An arginine on a strand of our target sits between two antibody loops, meeting the backbone of one and an acidic side chain of the other. The target is a pyridoxamine 5'-phosphate oxidase N-terminal domain-containing protein from Pseudomonadota, and the binder is an antibody Fv. Every structure and binding effect here is computed, not measured.

Here is the target: MKINDAIRADMENSVLCWLATVDDDGTPSVTPKEIFTSYGEEHIVIADIASSHSVHNAIARPKVCVSFVDVFRQKGFKLTGNARILAPGNADFQAFGADLLHMAGADFPIRNIIAVKIESVSRIWAPSYKLFPERSENERMQSAYATYGVQPV

And here is the starting Fv: VH: QVQLVQSGAEVKKPGASVKVSCKASGYTFTDHSINWVRQAPRQGLEWMGMIGTRAGVTRYAQKFKDRVTMTRDTSTSTVYMELSSLRSEDTAVYYCARESREFAYSDTLAYWGQGTLVTVSS VL: DIVMTQTPLSLSVTPGQPASISCRSSESLLNLVGYNLLYWYLHKPGQPPQLLIYLASKRYSGVPDRFSGSGSGTDFTLKISRVEAEDVGVYYCMQTMQLPFTFGGGTKVEIK

Computed backbone of the complex, before any changes:
Amino acid sequence: MKINDAIRADMENSVLCWLATVDDDGTPSVTPKEIFTSYGEEHIVIADIASSHSVHNAIARPKVCVSFVDVFRQKGFKLTGNARILAPGNADFQAFGADLLHMAGADFPIRNIIAVKIESVSRIWAPSYKLFPERSENERMQSAYATYGVQPV
Amino acid sequence: QVQLVQSGAEVKKPGASVKVSCKASGYTFTDHSINWVRQAPRQGLEWMGMIGTRAGVTRYAQKFKDRVTMTRDTSTSTVYMELSSLRSEDTAVYYCARESREFAYSDTLAYWGQGTLVTVSS
Amino acid sequence: DIVMTQTPLSLSVTPGQPASISCRSSESLLNLVGYNLLYWYLHKPGQPPQLLIYLASKRYSGVPDRFSGSGSGTDFTLKISRVEAEDVGVYYCMQTMQLPFTFGGGTKVEIK
Repeated sequence: MKINDAIRADMENSVLCWLATVDDDGTPSVTPKEIFTSYGEEHIVIADIASSHSVHNAIARPKVCVSFVDVFRQKGFKLTGNARILAPGNADFQAFGADLLHMAGADFPIRNIIAVKIESVSRIWAPSYKLFPERSENERMQSAYATYGVQPV
Repeated sequence: QVQLVQSGAEVKKPGASVKVSCKASGYTFTDHSINWVRQAPRQGLEWMGMIGTRAGVTRYAQKFKDRVTMTRDTSTSTVYMELSSLRSEDTAVYYCARESREFAYSDTLAYWGQGTLVTVSS
Repeated sequence: DIVMTQTPLSLSVTPGQPASISCRSSESLLNLVGYNLLYWYLHKPGQPPQLLIYLASKRYSGVPDRFSGSGSGTDFTLKISRVEAEDVGVYYCMQTMQLPFTFGGGTKVEIK
């Protein structure tokens, strides 16, 4: 599967992605991740800074799901694929992690890179996109600003 | 299916260099690093180093640091290991190896080339 | 460098009997996410090494269930519940906790 410009735009407009992994006993685990981006057309890369649980799960069971939502535009994506865990000693760490290292800066040392090779892509839509297709994106954003009690700076 | 096919056996004199190739197929070459491991006669396995195939970043065991060079050619999906200033103790079978895609942790060496015998004799 | 020490250096085993190989590392192989970065290989003459066990205790695809790995930290064991003729060769442990990756000295397994 290929990451296109629509997917990249929704990533850029999302504060968090949510990484779904499977525990040793089969229980789903979903953890928010703050630092993530695309790498080429086939990977989403996620920084592992403080949490060992998602990495532990992905090592044993590499099939994972990553979702992200632009909460103001009320849309996003769900991506599934296979995770690789790259430690700092790995020869590909710098290649896969270049953008993540820049995004994290010196304050947040990255323990591992979670590199997910994408196998499937699903669009996430708020129901209003189907029910009220005539609403503009700006109208949806204004409604979301009101819901969250915020306004653009 | 993953395959690593190495170049043929070589005989070299002390002081020469050897360049062994490892051609990868059955996967996306730039997604995985390649490691080199050797075994001298009647001795154990010895890791020499690795190369990240995406950017060409290398990590060498200190023992070989001054004599080994690993490179890759992404257009042919081939990794090269060159060992210079050969000595008789460099006589060994040289293997390239790739990590398993079934495991999330990338240092599990599951796919191996067939080996290349390099003989160094005067 | 992490030193990997295997014992015994060789085993001569009656077919059908168990075998046990020990591997000890000079430093802990347990990483921060709870896995031991320890691997077992079988090396037969004329063939490349075969991966048997990864992450100390997990059997690689296609490896018979008579092979099992155990241990944590610095002490690891490979067990073969019933040795068969095809199991003859030299067994190596390997660590990937730090560079350089290092192998144990090997344990030769033979049939009596």

Numbering runs sequentially along each chain. I label binder residues heavy-chain or light-chain; all others, including that arginine, Arg84, are the target's. Each mutant is built on the best design so far, the incumbent, and compared with it.

We begin with heavy-chain Ala104→Tyr and light-chain Val33→Phe. Relative to the incumbent, this mutant is predicted to bind far worse. The alanine, in CDR-H3, rests against Ile59 and shares a backbone hydrogen bond with Ile85, while the valine, in CDR-L1, nestles against Ser52, Val55 and His56 on a helix. The mutant cannot be placed reliably on the target. Aromatic rings may be too large for either spot, or both.

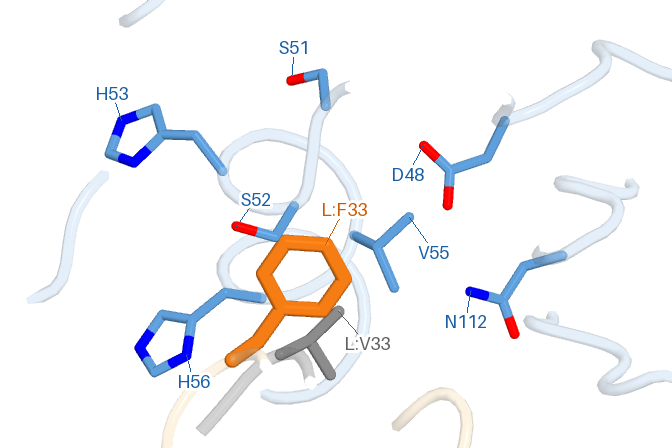
Light-chain Val33→Phe is laid onto the earlier pose near Ser52, Val55 and His56, with the old side chain gray, the new one orange and target residues blue. Only one of the repeated predictions is pictured each time, with dashes for its possible hydrogen bonds; only those that persist from model to model count as bonds in the text.

Next is heavy-chain Ala104→Gly alone. In terms of predicted binding, it is a large step backward, and no dependable binding mode emerges. Glycine removes the methyl group that meets Ile59 and makes the backbone more flexible, which this version of the loop apparently tolerates poorly.

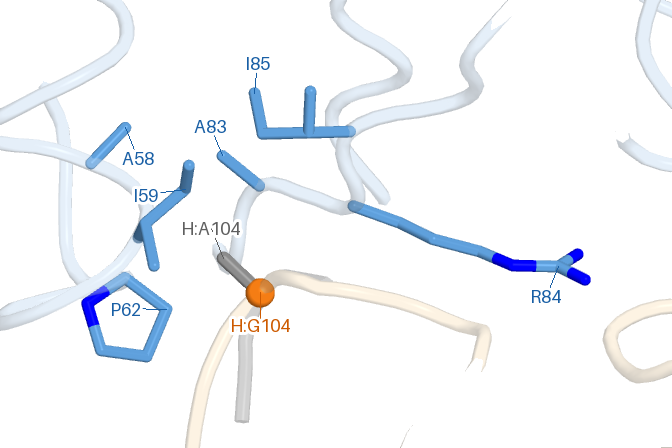
Heavy-chain Ala104→Gly is shown beside Ile59, Arg84 and Ile85.

The mutant with heavy-chain Arg59→Gln and Tyr105→Phe is one to drop, with far worse computed binding. The arginine, in CDR-H2, donates a hydrogen bond to the backbone of Pro88, and the CDR-H3 tyrosine lies against Ile59 and Ile85. Glutamine is shorter and uncharged, and phenylalanine lacks the hydroxyl, but without a trustworthy complex we cannot say which matters.

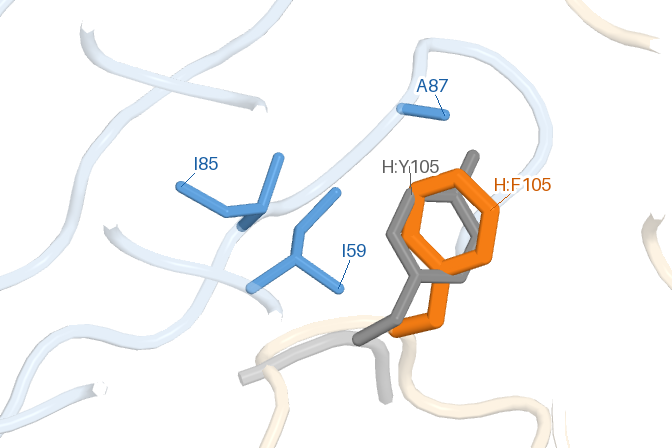
Heavy-chain Tyr105→Phe is overlaid on the earlier pose, with Ile59, Ile85 and Ala87.

What heavy-chain Arg101→Thr does to predicted binding is strengthen it, so this mutant becomes the incumbent. The arginine, in CDR-H3, has no lasting target contact, and threonine only grazes Pro62. The gains lie elsewhere: hydrogen bonds form from heavy-chain Ser33 to Asp92, from heavy-chain Asp107 to Asn90, and between the backbones of heavy-chain Ala104 and Ile59, although heavy-chain Arg59 releases Pro88. The shorter, branched residue may help the loop settle.

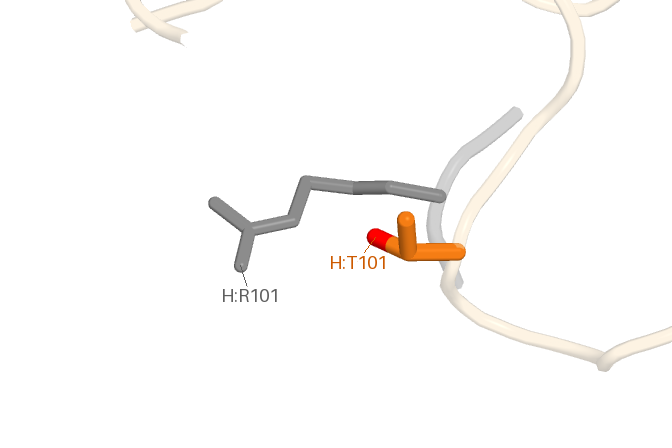
Heavy-chain Arg101→Thr appears with no target residue near enough to draw.

Now take heavy-chain Ser33→Arg with Tyr105→Asn. Against the new incumbent, the pair is expected to bind far worse, and its position on the target is uncertain. It gives up the CDR-H1 serine that bonds to Asp92 and the ring beside Ile59 and Ile85. An arginine might seem a natural partner for Asp92, but opposite charges help only if the side chain fits.

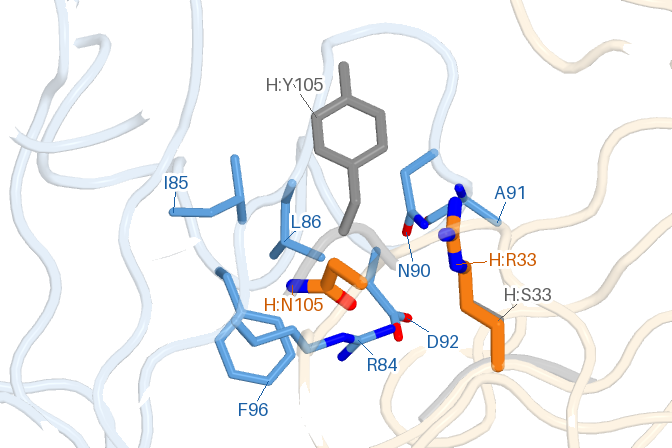
Heavy-chain Ser33→Arg and Tyr105→Asn are superposed on the earlier pose, with Ile85, Asn90 and Asp92.

Heavy-chain Ala55→Thr with Asp107→Ile is a major setback for modelled binding. The CDR-H2 alanine only brushes Ala95, whereas the CDR-H3 aspartate hydrogen-bonds to Asn90. An isoleucine side chain cannot make that bond, which is one plausible cost, though there is no reliable structure and the threonine could also contribute.

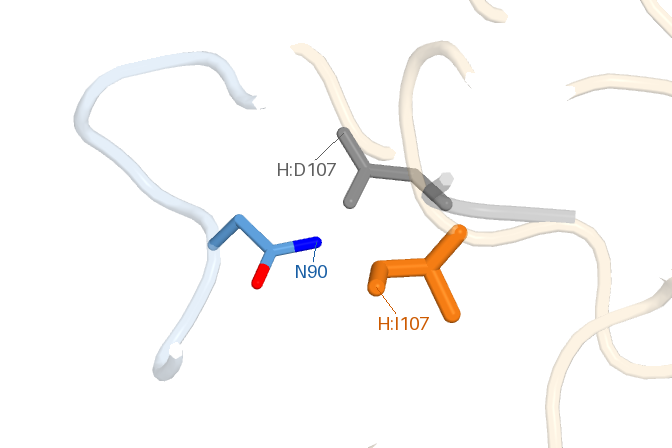
Heavy-chain Asp107→Ile is shown next to Asn90.

The mutant carrying heavy-chain Glu99→Arg and Tyr105→Gln is discarded, as it is predicted to bind far worse. The glutamate, in CDR-H3, forms a salt bridge with Arg84, so reversing its charge would presumably bring repulsion. The tyrosine ring beside Ile59 goes too, and the Fv finds no convincing placement.

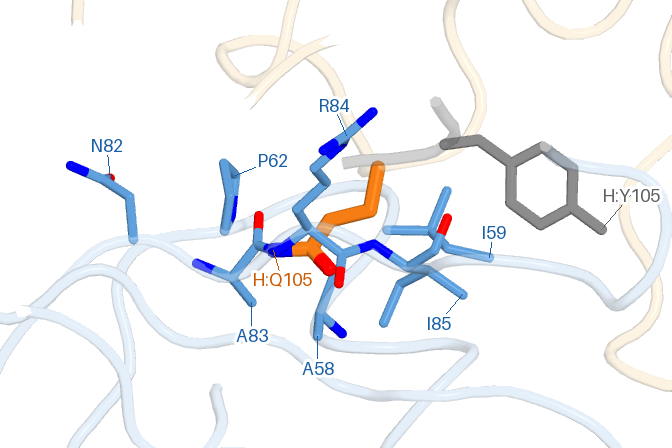
Heavy-chain Tyr105→Gln is laid onto the earlier pose, with Ile59, Arg84 and Ile85.

Together, heavy-chain Ser33→Gln and Glu99→Asp strengthen computed binding, and both are carried forward. Glutamine trades the serine's bond to Asp92 for hydrogen bonds to Asn90 and the backbone of Ala91. Aspartate keeps the negative charge but, being shorter, only just reaches Arg84 in this model. Meanwhile, the backbones of heavy-chain Thr53 and Arg54 bond to Asp92, and heavy-chain Arg59 regains Pro88. The richer network along this target loop may explain the gain, though neither replacement can claim it alone.

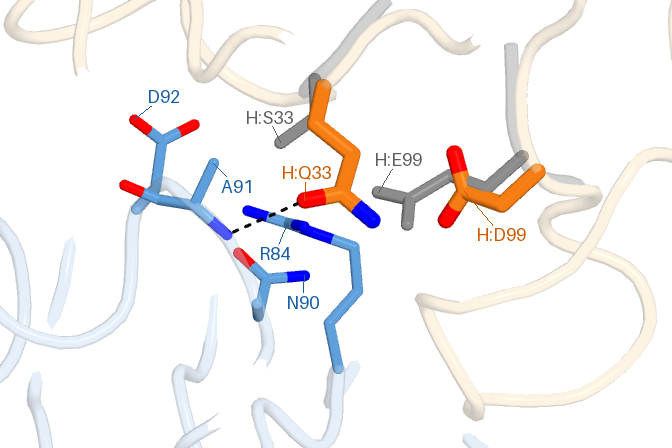
Heavy-chain Ser33→Gln and Glu99→Asp are shown with Arg84, Asn90, Ala91 and Asp92.

Relative to that incumbent, heavy-chain Phe103→Ile is predicted to bind about the same. In CDR-H3, the phenylalanine skims Ile59 and Pro62. Isoleucine sits more firmly against Ile59, but heavy-chain Asp107 loses its bond to Asn90. The effects may cancel, and the incumbent stays.

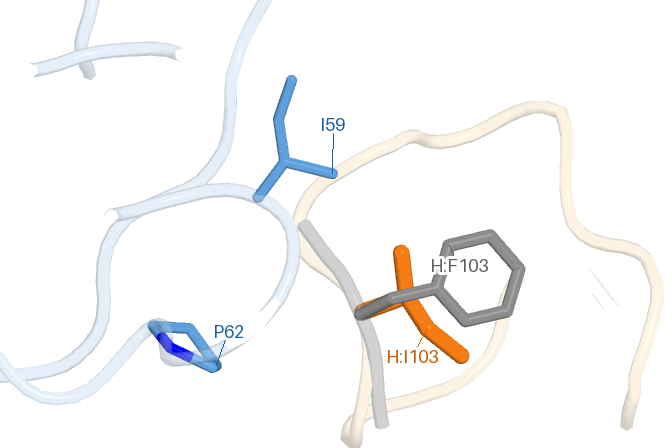
Heavy-chain Phe103→Ile is shown beside Ile59 and Pro62.

For predicted binding, heavy-chain Ala104→Leu with light-chain Leu55→His is a long step backward. The alanine now lies against Ile59 and Arg84, its backbone bonded to Ile59 and Ile85, while the CDR-L2 leucine hardly reaches Ile59. No clear complex emerges. As with the earlier tyrosine, I suspect crowding at heavy-chain position 104, but neither bulky residue is tested alone.

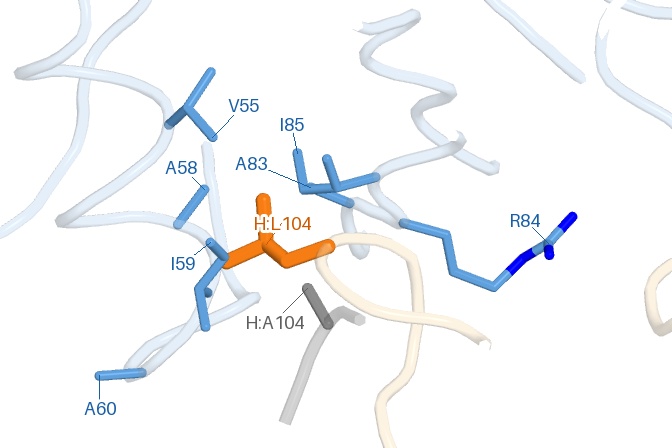
Heavy-chain Ala104→Leu is overlaid on the earlier pose among Ile59, Arg84 and Ile85.

The mutant combining heavy-chain Phe103→Ile and Ala104→Gly is a keeper, predicted to bind better, and becomes the incumbent. Isoleucine touches Ile59 only lightly, and glycine gives up the alanine's packing while keeping the backbone bonds to Ile59 and Ile85. The backbone of heavy-chain Thr101 gains a bond to Asn82, heavy-chain Tyr105 shifts from Ile85 to Ala87, and light-chain Val33 settles against His56.

Recall that the isoleucine alone is neutral, and the glycine alone is very costly in the starting design. Glycine's value therefore seems to depend on its surroundings, whether that means the neighbouring isoleucine, the replacements already adopted, or both.

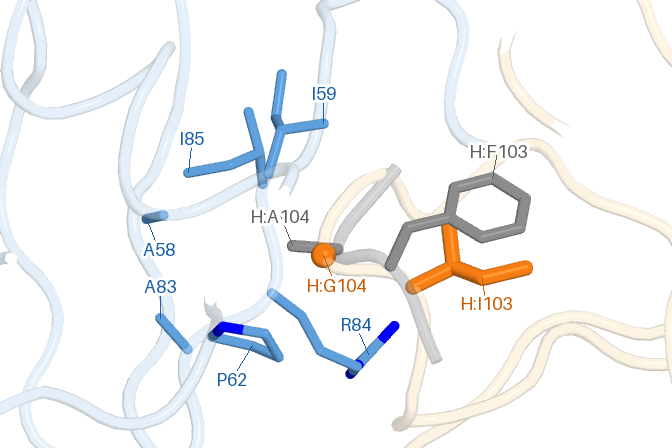
Heavy-chain Phe103→Ile and Ala104→Gly are shown with Ile59, Pro62, Arg84 and Ile85.

What heavy-chain Gln33→Leu does to modelled binding is weaken it sharply. Glutamine lies along Asn90 and bonds to the backbone of Ala91. Leucine has no amide to offer, and the Fv adopts a different pose, with the new side chain against the target's Leu131. This suggests that a polar contact here helps hold the original arrangement.

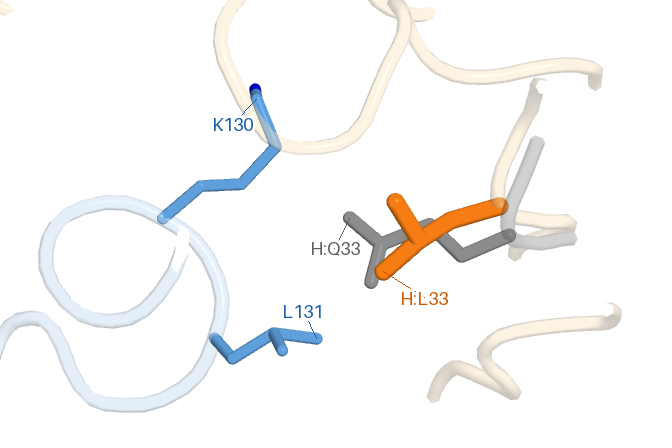
Heavy-chain Gln33→Leu is shown near Lys130 and Leu131, with the old binder laid onto the new pose.

Compared with the incumbent, heavy-chain Ser106→Glu is expected to bind far worse. This CDR-H3 serine bonds to the backbone of Ile85 through both its own backbone and its hydroxyl, and also bonds to Asn90. Glutamate keeps a bond to Asn90, lies against Arg84 and Leu86, and even adds a salt bridge to Arg84. But the Ile85 bonds vanish, as do contacts from heavy-chain His32 to Arg84, heavy-chain Gln33 to Asn90 and heavy-chain Thr53 to Asp92. A new charge pair apparently cannot repay that disruption.

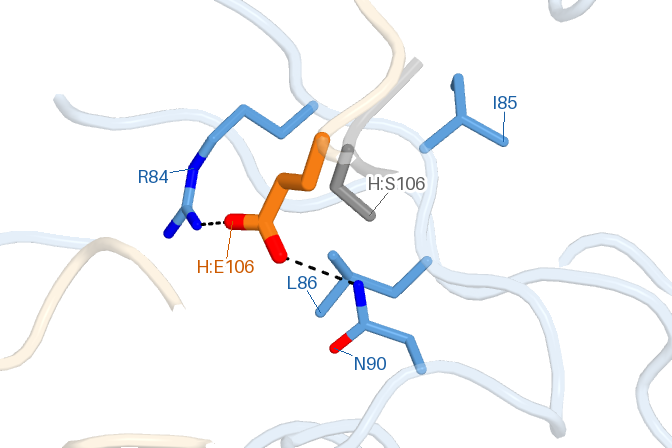
Heavy-chain Ser106→Glu is shown with Arg84, Ile85, Leu86 and Asn90.

Heavy-chain Glu102→Ser with Ser106→Pro is a large loss in computed binding. Heavy-chain position 102 stays at the fringe, near Pro62, with either residue. Proline has neither a backbone NH nor a hydroxyl, and makes only glancing contact with Ile85, Leu86 and Asn90. The CDR-H2 backbone bonds to Asp92 also disappear. Proline is the likelier cause, although the pair does not isolate it.

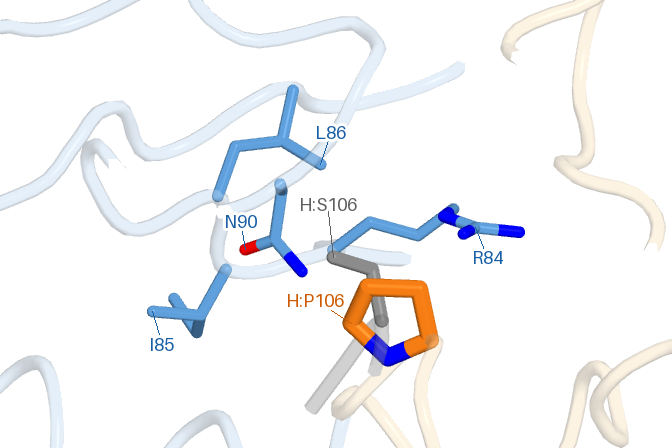
Heavy-chain Ser106→Pro appears beside Arg84, Ile85, Leu86 and Asn90.

The mutant with heavy-chain Gly52→Asn and Ser106→Trp is set aside, its predicted binding far worse. The CDR-H2 glycine sits at the edge of Ala91 and Asp92, and the serine holds Ile85 and Asn90. Both replacements add bulk, so crowding is plausible, but the complex is too uncertain to show it.

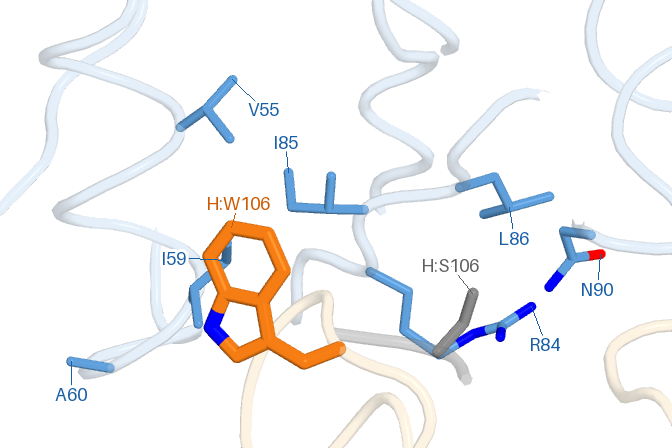
Heavy-chain Ser106→Trp is superposed on the earlier pose, with Ile59, Ile85 and Asn90.

In CDR-H1, heavy-chain Asp31→Tyr and His32→Trp together greatly weaken predicted binding, leaving no well-defined pose. The aspartate, despite sitting near the like-charged Glu42, forms a salt bridge with Lys117 and bonds to Arg84 through its backbone. The histidine leans on Arg84. Losing the charge, fitting larger rings, or both could be responsible.

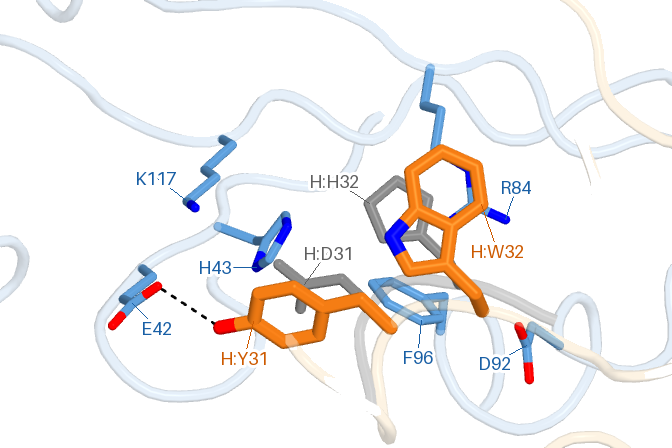
Heavy-chain Asp31→Tyr and His32→Trp are shown with Glu42, Arg84 and Lys117.

Relative to the incumbent, heavy-chain Tyr105→Asn with Ser106→Ala is predicted to bind about the same, so it is not adopted. The tyrosine's packing against Ile59 and Ala87 gives way to faint contact with Ile59 and Ile85. Alanine loses the hydroxyl's bonds, and heavy-chain Gln33 and Arg59 lose contacts with Asn90. Those losses alone would not suggest a tie. Unlike glutamate or proline, however, alanine preserves the backbone-to-backbone bond with Ile85, which may be what matters most here.

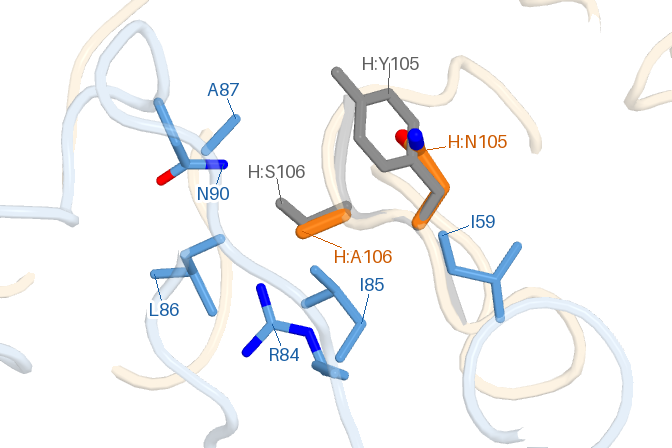
Heavy-chain Tyr105→Asn and Ser106→Ala are shown with Ile59, Ile85, Ala87 and Asn90.

The best design of the series thus carries heavy-chain Ser33→Gln, Glu99→Asp, Arg101→Thr, Phe103→Ile and Ala104→Gly, with the light chain unchanged. It is predicted to bind far better than the start, and its interface is modelled with confidence.

Here is its sequence: VH: QVQLVQSGAEVKKPGASVKVSCKASGYTFTDHQINWVRQAPRQGLEWMGMIGTRAGVTRYAQKFKDRVTMTRDTSTSTVYMELSSLRSEDTAVYYCARDSTEIGYSDTLAYWGQGTLVTVSS VL: DIVMTQTPLSLSVTPGQPASISCRSSESLLNLVGYNLLYWYLHKPGQPPQLLIYLASKRYSGVPDRFSGSGSGTDFTLKISRVEAEDVGVYYCMQTMQLPFTFGGGTKVEIK

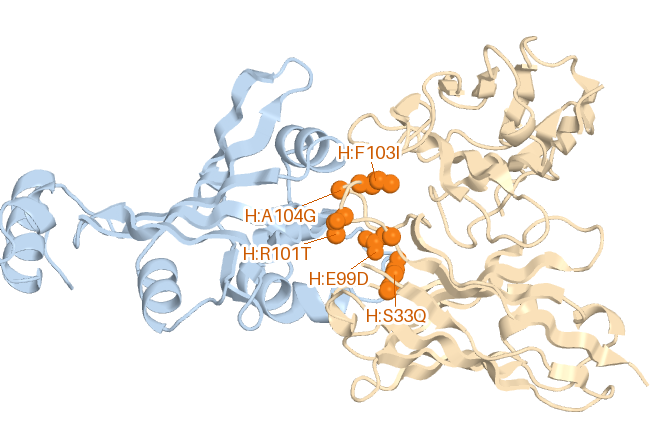
The whole final complex has the target in pale blue and the binder in pale orange, with side chains that differ from the start as orange spheres.

So what does this target want? The predictions favor a CDR-H3 whose backbone can bond to the backbones of Ile59 and Ile85. That calls for small residues: serine at heavy-chain 106, with alanine tolerated in the one pairing tried, and alanine or glycine at heavy-chain 104, depending on context. Nearby, they prefer threonine to arginine at heavy-chain 101, and the best design pairs its glycine with isoleucine at heavy-chain 103.

Around that core, they favor acids at heavy-chain 31 and 99, which in the final model form salt bridges with Lys117 and Arg84 respectively. The target loop from Pro88 to Asp92 takes hydrogen bonds from heavy-chain Gln33, Arg59 and Asp107 and from the CDR-H2 backbone, while light-chain Val33 and Tyr35 cover the helix around His56.

They disfavor leucine at heavy-chain 33 and glutamate at heavy-chain 106. On the evidence of paired replacements only, they also warn against bulk at heavy-chain 104, proline or tryptophan at heavy-chain 106, and removing the interface acids. Overall, the predictions favor compact side chains where the backbones meet, with polar partners around them.